Mutating a minibinder against mouse FKBP8

The target is the FKBP-type domain of mouse peptidyl-prolyl cis-trans isomerase FKBP8.

Target sequence: GQVVTVHLQMSLENGTRVQEEPELAFTLGDCDVIQALDLSVPLMDVGETAMVTADSKYCYGPQGRSPYIPPHAALCLEVTLKTAE

Starting binder: GAHYLTKAELRRRVRELEERAPLSEAERRAAVLELARGYNRRQAAIARERYGLEDYDADRAARRFAERLRERRGPNALEKFEEFIDIPIISLQ

Structure prediction before any mutation:
């Protein structure tokens, strides 16, 4: 699979920032990241910034991710595709 | 309003198309584009209301989305469309 790097800002629907990754590298399709990223990033161009609002089943589902992402949380992702190799 | 499709309406259209078989490649491409138009009119409302993007071009976004989905999913673009109903993507570029 293709290796990409993104700048990721992750927020709850109410605007609360829960995670920032200035340079998150991952391989598309490896399931190393939340599914919302694996689905959206392949549709982006290098240099593009997109807002992705994802239902919880494409993020952390009914488990959430303690302590900052509650169960069933939809997330708002600001994603900038920095590189794609 | 009556000018955009709800998630339930988009899901219903996808299921109706999936149950209607066989479709030619041209029919499948037209269906994906039509679904993308409904999807991106909804995205335009979100873009205006949530992100203040008053000039979001829904038609251009729909054509781009449909093209990219076909490129990445090939013959499965129609079936895979449902995954995107719950993850609105709004380009800021």
């Amino acid at each position: 699979g293709q290796v990409v790097t993104v700048h990721l800002q992750m927020s709850l629907e109410n605007g609360t920032r829960v995670q920032e990754e200035p340079e998150l590298a991952f391989t598309l399709g490896d399931c190393d990241v939340i599914q919302a990223l694996d689905l959206s990033v392949p549709l982006m161009d290098v240099g593009e910034t997109a807002m992705v609002t994802a239902d919880s089943k494409y993020c952390y589902g009914p488990q959430g991710r303690s302590p900052y992402i509650p169960p069933h949380a939809a997330l708002c992702l600001e994603v900038t595709l920095k590189t794609a190799e | 309003g009556a000018h955009y499709l709800t998630k339930a309406e988009l899901r219903r259209r996808v299921r109706e198309l999936e149950e209607r078989a066989p479709l030619s490649e041209a029919e499948r491409r037209a269906a994906v584009l039509e679904l993308a138009r409904g999807y991106n009119r909804r995205q335009a409302a979100i873009a205006r209301e949530r992100y203040g993007l008053e000039d979001y071009d829904a038609d251009r976004a729909a054509r781009r989305f449909a093209e990219r989905l076909r490129e990445r999913r090939g013959p499965n673009a129609l079936e895979k469309f449902e995954e995107f109903i719950d993850i609105p993507i709004i380009s800021l570029q």

Every structure and binding outcome here comes from computational prediction, not from measurement.

1. What happens when the binder takes R72A, F84I and Q93N together? The mutant ranks far worse than the start, which remains the running best. Originally, binder R72 hydrogen-bonds to the backbone of target P42, F84 rests against target L39 and L43, and Q93 only grazes the target. The mutant cannot be placed reliably. Smaller side chains at 72 and 84 may cover this nonpolar patch poorly, but no single mutation can be blamed.

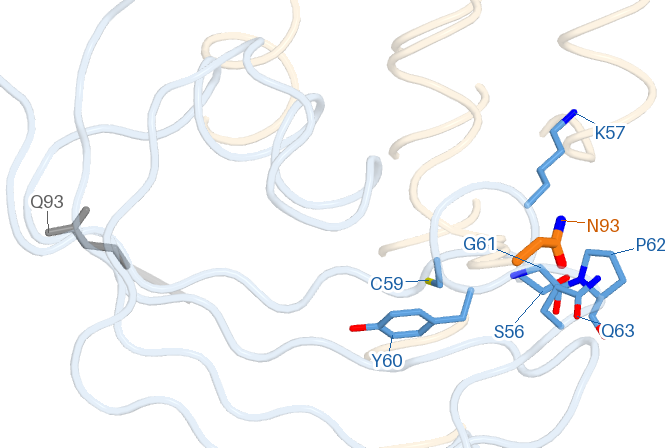
Q93N overlaid on the earlier pose, with the old side chain gray, the new one orange and target residues, including K57, Y60 and P62, blue. Here and below, any dashes link polar atoms that lie close in one sampled model; the description keeps to bonds found in a majority of the models.

2. What does I87Q do? It is predicted to be strongly deleterious and is dropped. Binder I87, in a loop, nestles against target L39, A54 and Y58. With glutamine, no dependable binding mode emerges, probably because a polar amide suits this hydrophobic site badly.

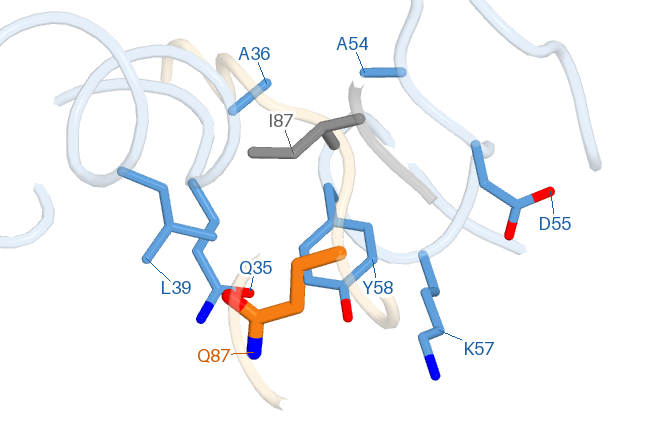
I87Q overlaid on the earlier pose, near target L39, A54 and Y58.

3. How does D86N fare? It ranks far worse and is discarded. Binder D86, in helix 4, lies against target D55 and Y58 and shares a backbone hydrogen bond with D55. Removing one of two neighbouring negative charges might seem helpful, yet the mutant's placement becomes uncertain. The contacts do not explain why.

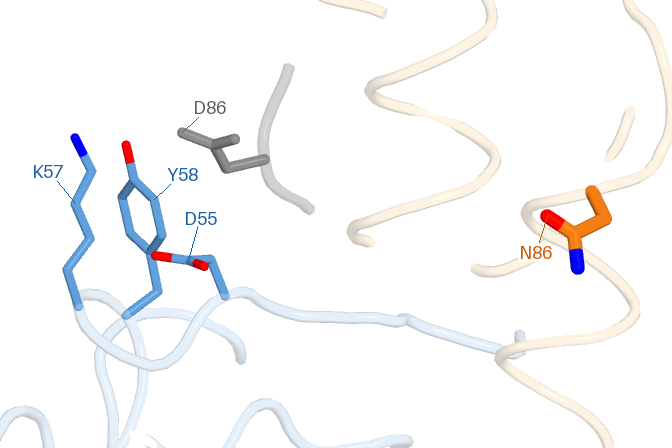
D86N overlaid on the earlier pose, near target D55, K57 and Y58.

4. What about P88S, in the binder's strand? It is predicted to boost binding and becomes the running best. Serine keeps the backbone hydrogen bond to target T53 but gives up proline's packing there. Elsewhere, binder R72 gains a hydrogen bond to target Q2, while contacts with target E13, A54 and D55 thin out. Serine's freer backbone may pair more comfortably with the target's strand.

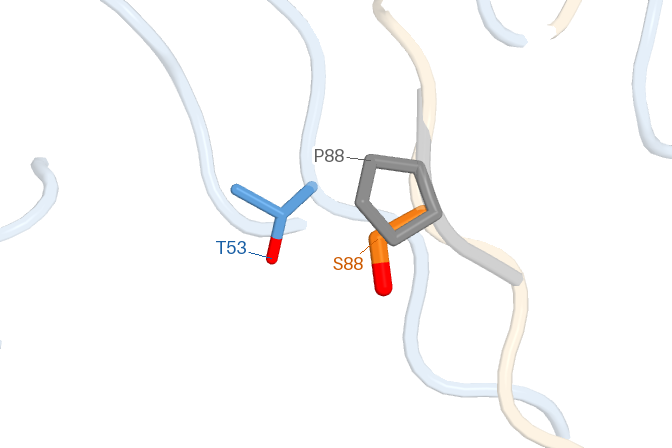
P88S beside target T53.

5. Do R73N, E83K and L92E change the picture? Together they are predicted to be neutral and are not kept. Binder K83 retains the contacts with target L39 and Y58 despite its reversed charge, and position 73 had little contact to lose. E92 gives up a backbone bond to target T49 and packing against T49 and M51, perhaps offset by a new salt bridge from binder R68 to target E48.

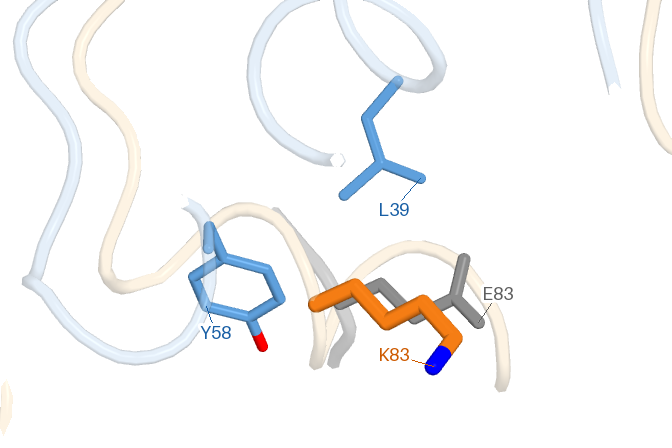
E83K with target L39 and Y58.

6. Where do F65V, E83M and I87D lead? This mutant is predicted to bind far worse and is set aside. It finds no convincing position on the target. Valine shrinks a side chain that covered target L43, methionine replaces one beside target L39, and aspartate brings charge to the hydrophobic site at target L39 and Y58. Given I87Q, I87D is a plausible cause, though it is not isolated.

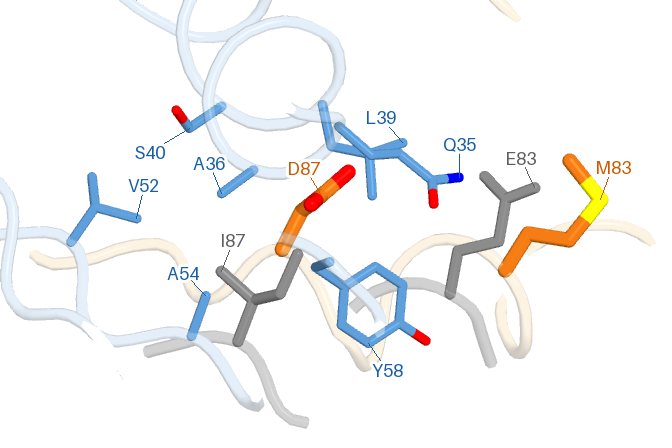
I87D and E83M overlaid on the earlier pose, near target L39, A54 and Y58.

7. How do E34D, R68K and R73Y perform? The combination ranks better, and all three enter the running best. Binder K68, like the arginine, leans on target L43 and forms a salt bridge with target D45. Position 73 still only brushes target L39, and 34 makes no lasting contact. New contacts from binder L69 to target L43 and binder E83 to target Q35 suggest a subtly improved fit, which cannot be credited to one mutation.

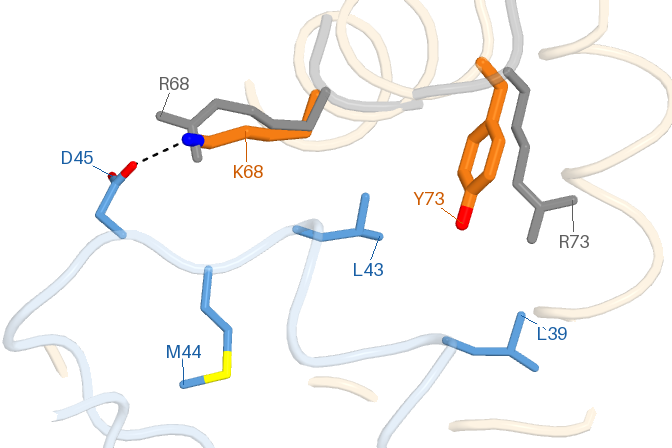
R68K and R73Y with target L39, L43 and D45.

8. What does Q93N do alone? It ranks about the same and is not adopted. The binder's last residue trades backbone pairing with target T49 for hydrogen bonds to the backbone of target G47 and T49, plus packing against E48. Extra contacts at a potentially mobile chain end seem to count for little.

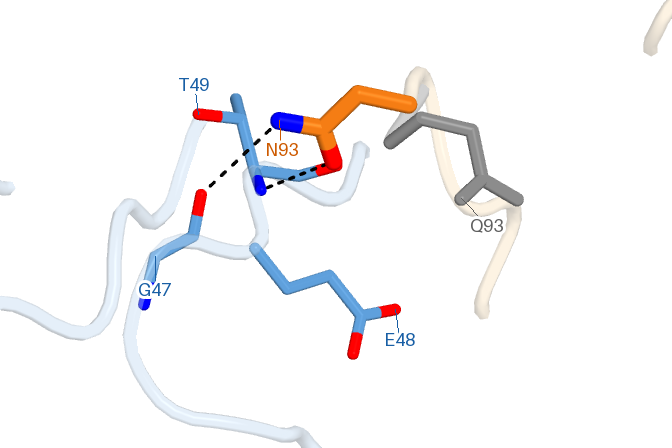
Q93N with target G47, E48 and T49.

9. What if K7R and E83Q accompany Q93N? The set is predicted to be neutral, so the running best stands. Binder position 7 has no stable target contact either way, and N93 behaves as before. Q83 loses glutamate's hydrogen bond to target Q35 but adds packing against target Y58, possibly an even trade.

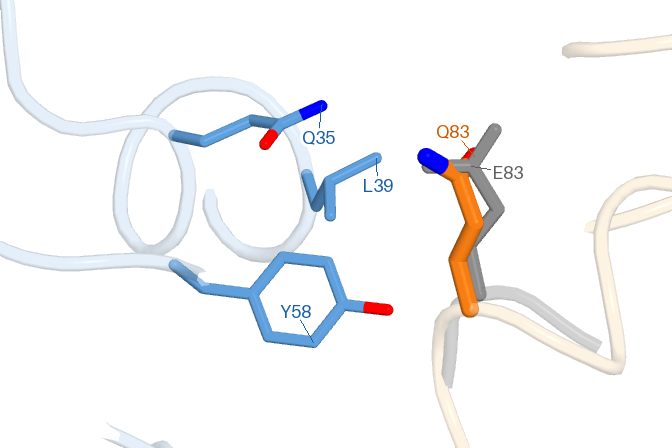
E83Q with target Q35, L39 and Y58.

10. And E83Q by itself? It ranks level with the running best and is left out. The same exchange occurs, while packing against target L39 and the backbone hydrogen bond to target Y58 persist. A negative charge at binder position 83 appears dispensable.

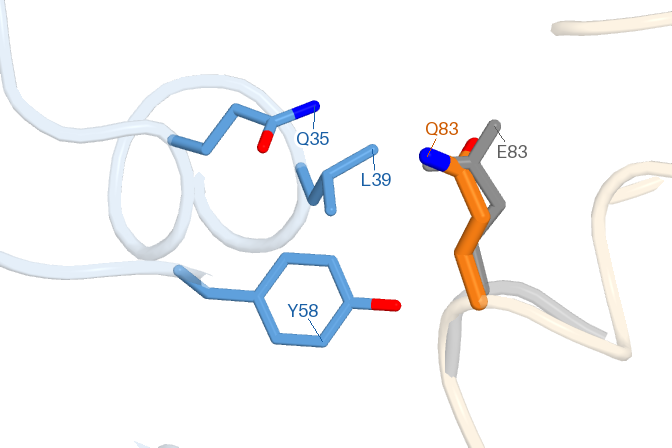
E83Q beside target Q35, L39 and Y58.

11. How does Q93S compare? It is predicted to bind about equally well and is not retained. Serine still hydrogen-bonds to the backbone of target T49, suggesting that several polar side chains can serve at the binder's tip.

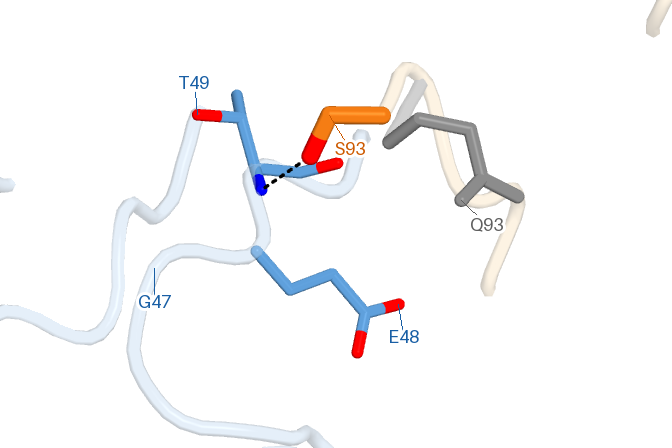
Q93S with target G47, E48 and T49.

12. What comes of Y51W, E83Q and F84L? They are predicted to be beneficial and together form the new running best. In binder helix 2, the larger W51 ring reaches target C76 as well as M51. L84 preserves the nonpolar contact with target L39 and L43, while Q83 keeps only L39. Binder D86 swaps its backbone bond to target D55 for a hydrogen bond to target Y58, escaping the nearby like charge. Broader packing and less repulsion may both help. E83Q alone was neutral, which points toward the other two mutations without separating them.

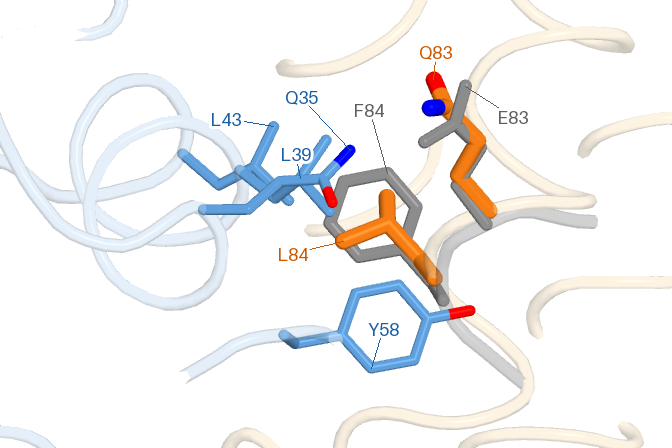
E83Q and F84L with target Q35, L39, L43 and Y58.

13. What is the effect of D86F? It is predicted to diminish binding and is rejected. Phenylalanine still lies against target Y58 but cannot supply aspartate's hydrogen bond, which may account for the loss. Since D86N also fared badly, polarity alone seems insufficient here.

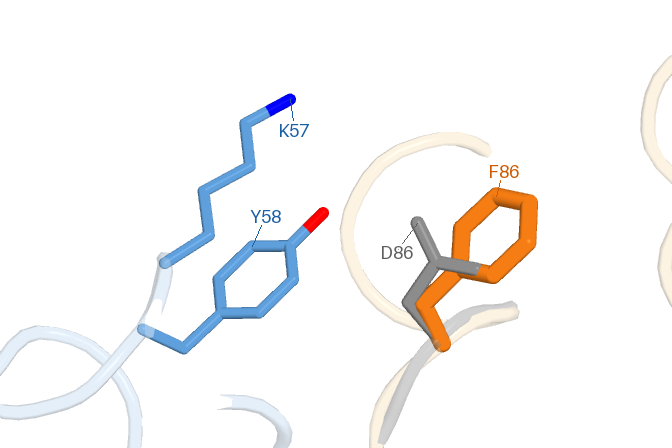
D86F with target K57 and Y58.

14. How do R64I, R72I and I87T turn out? The mutant ranks worse, leaving the running best unchanged. Binder I64 loses the salt bridges to target D45 and E48. I72 still touches target P42 but no longer hydrogen-bonds to its backbone or to target Q2. The smaller, polar T87 only skims the hydrophobic site. Any of these losses could contribute.

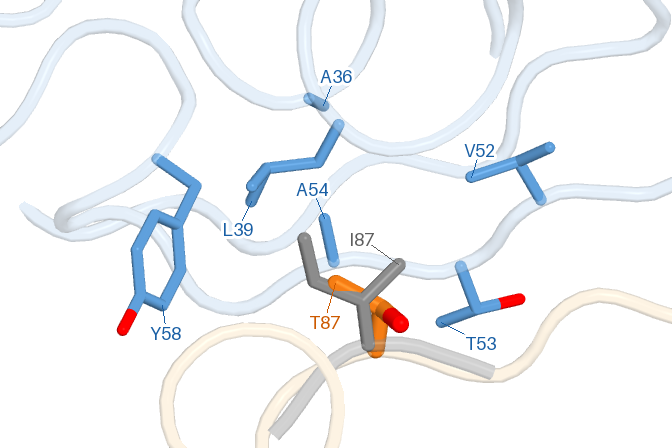
I87T with target L39, T53, A54 and Y58.

15. What follows from K68R, L84F and S91P? This mutant is predicted to bind worse and is dropped. Both restored residues keep their target partners, but P91 replaces a hydrogen bond to target E48 with simple packing, and binder R72 loses its hydrogen bonds. Proline may suit the strand poorly, although the two reversions could also matter.

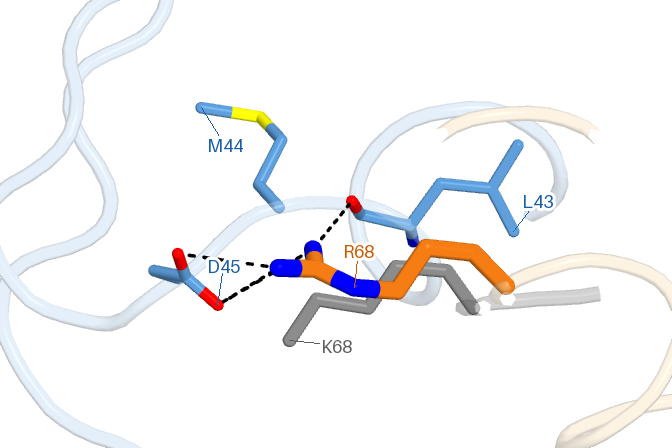
K68R with target L43, M44 and D45.

16. What about Y73F, I87L and I89R? Together they are predicted to be deleterious, and none is kept. Binder F73 settles against target P42, and L87 retains target L39 and Y58 while exchanging A54 for A36 and V52. R89 leaves target S40 to contact L43 and form a salt bridge with E48. These plausible contacts do not explain the decline, though fitting a long, charged side chain at 89 may be costly.

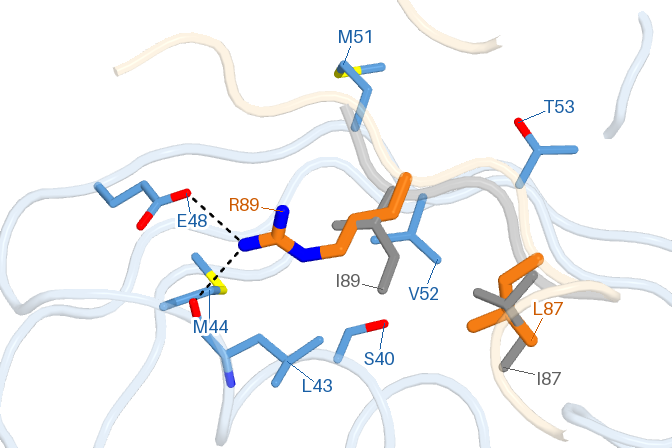
I87L and I89R with target S40, L43, E48 and V52.

17. How does the binder respond to R64L, I87W and L92M? It ranks far worse, so the running best stays. No trustworthy complex is predicted. Leucine cannot form the salt bridges to target D45 and E48, tryptophan may overfill the site at target L39, A54 and Y58, and methionine alters a side chain resting on target T49 and M51. Their effects cannot be separated.

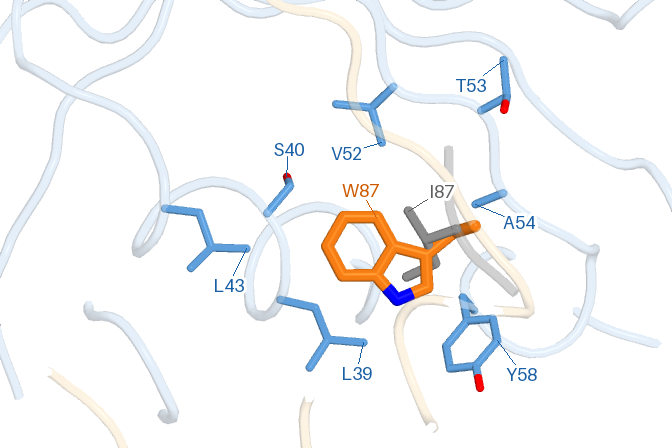
I87W overlaid on the earlier pose, near target L39, A54 and Y58.

18. What happens when K68R, Q83E and S88P restore three starting residues? The set is predicted to diminish binding greatly and is discarded. Each position keeps its contacts, but binder L69 leaves target L43, and binder R72 loses its hydrogen bonds to target Q2 and P42. The harm may be indirect. Proline is a reasonable suspect, since P88S helped alone.

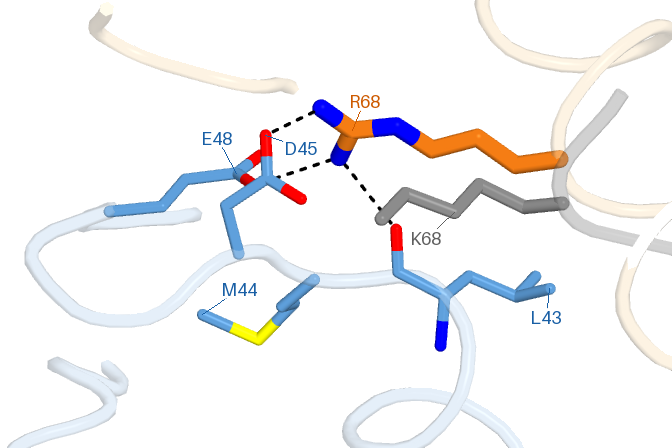
K68R with target L43, D45 and E48.

The overall best is mutant 12, which ranks far better than the start and carries E34D, Y51W, R68K, R73Y, E83Q, F84L and P88S.

Final binder: GAHYLTKAELRRRVRELEERAPLSEAERRAAVLDLARGYNRRQAAIARERWGLEDYDADRAARRFAEKLRERYGPNALEKFEQLIDISIISLQ

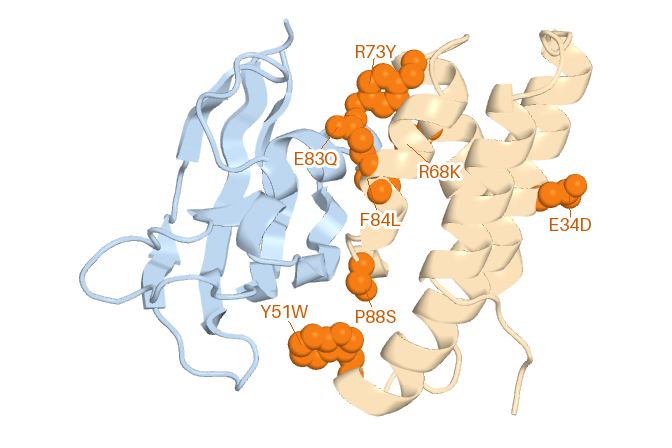
The final complex, with the target pale blue, the binder pale orange and side chains that differ from the start as orange spheres.

The predictions favor a binder strand whose residues 88, 90 and 92 pair through their backbones with target T53, M51 and T49, with serine preferred to proline at 88. Around it they favor nonpolar cover: isoleucine at 87 against target L39, A54 and Y58, leucine at 84 across target L39 and L43, binder F65 and L69 on that same L43, and a large aromatic at 51 over target M51 and C76.

The favored polar contacts are positive side chains at binder 64 and 68 facing the acidic patch of target D45 and E48, arginine at 72 reaching target Q2 and P42, and aspartate at 86 beside target Y58. Single mutations support the choices at 86, 87 and 88; the others rest on modelled contacts and grouped mutations. Binder positions 83 and 93 appear tolerant. The predictions argue against polar or very bulky residues at 87, replacing D86, stripping the positive charges from helix 3, and putting proline in the strand.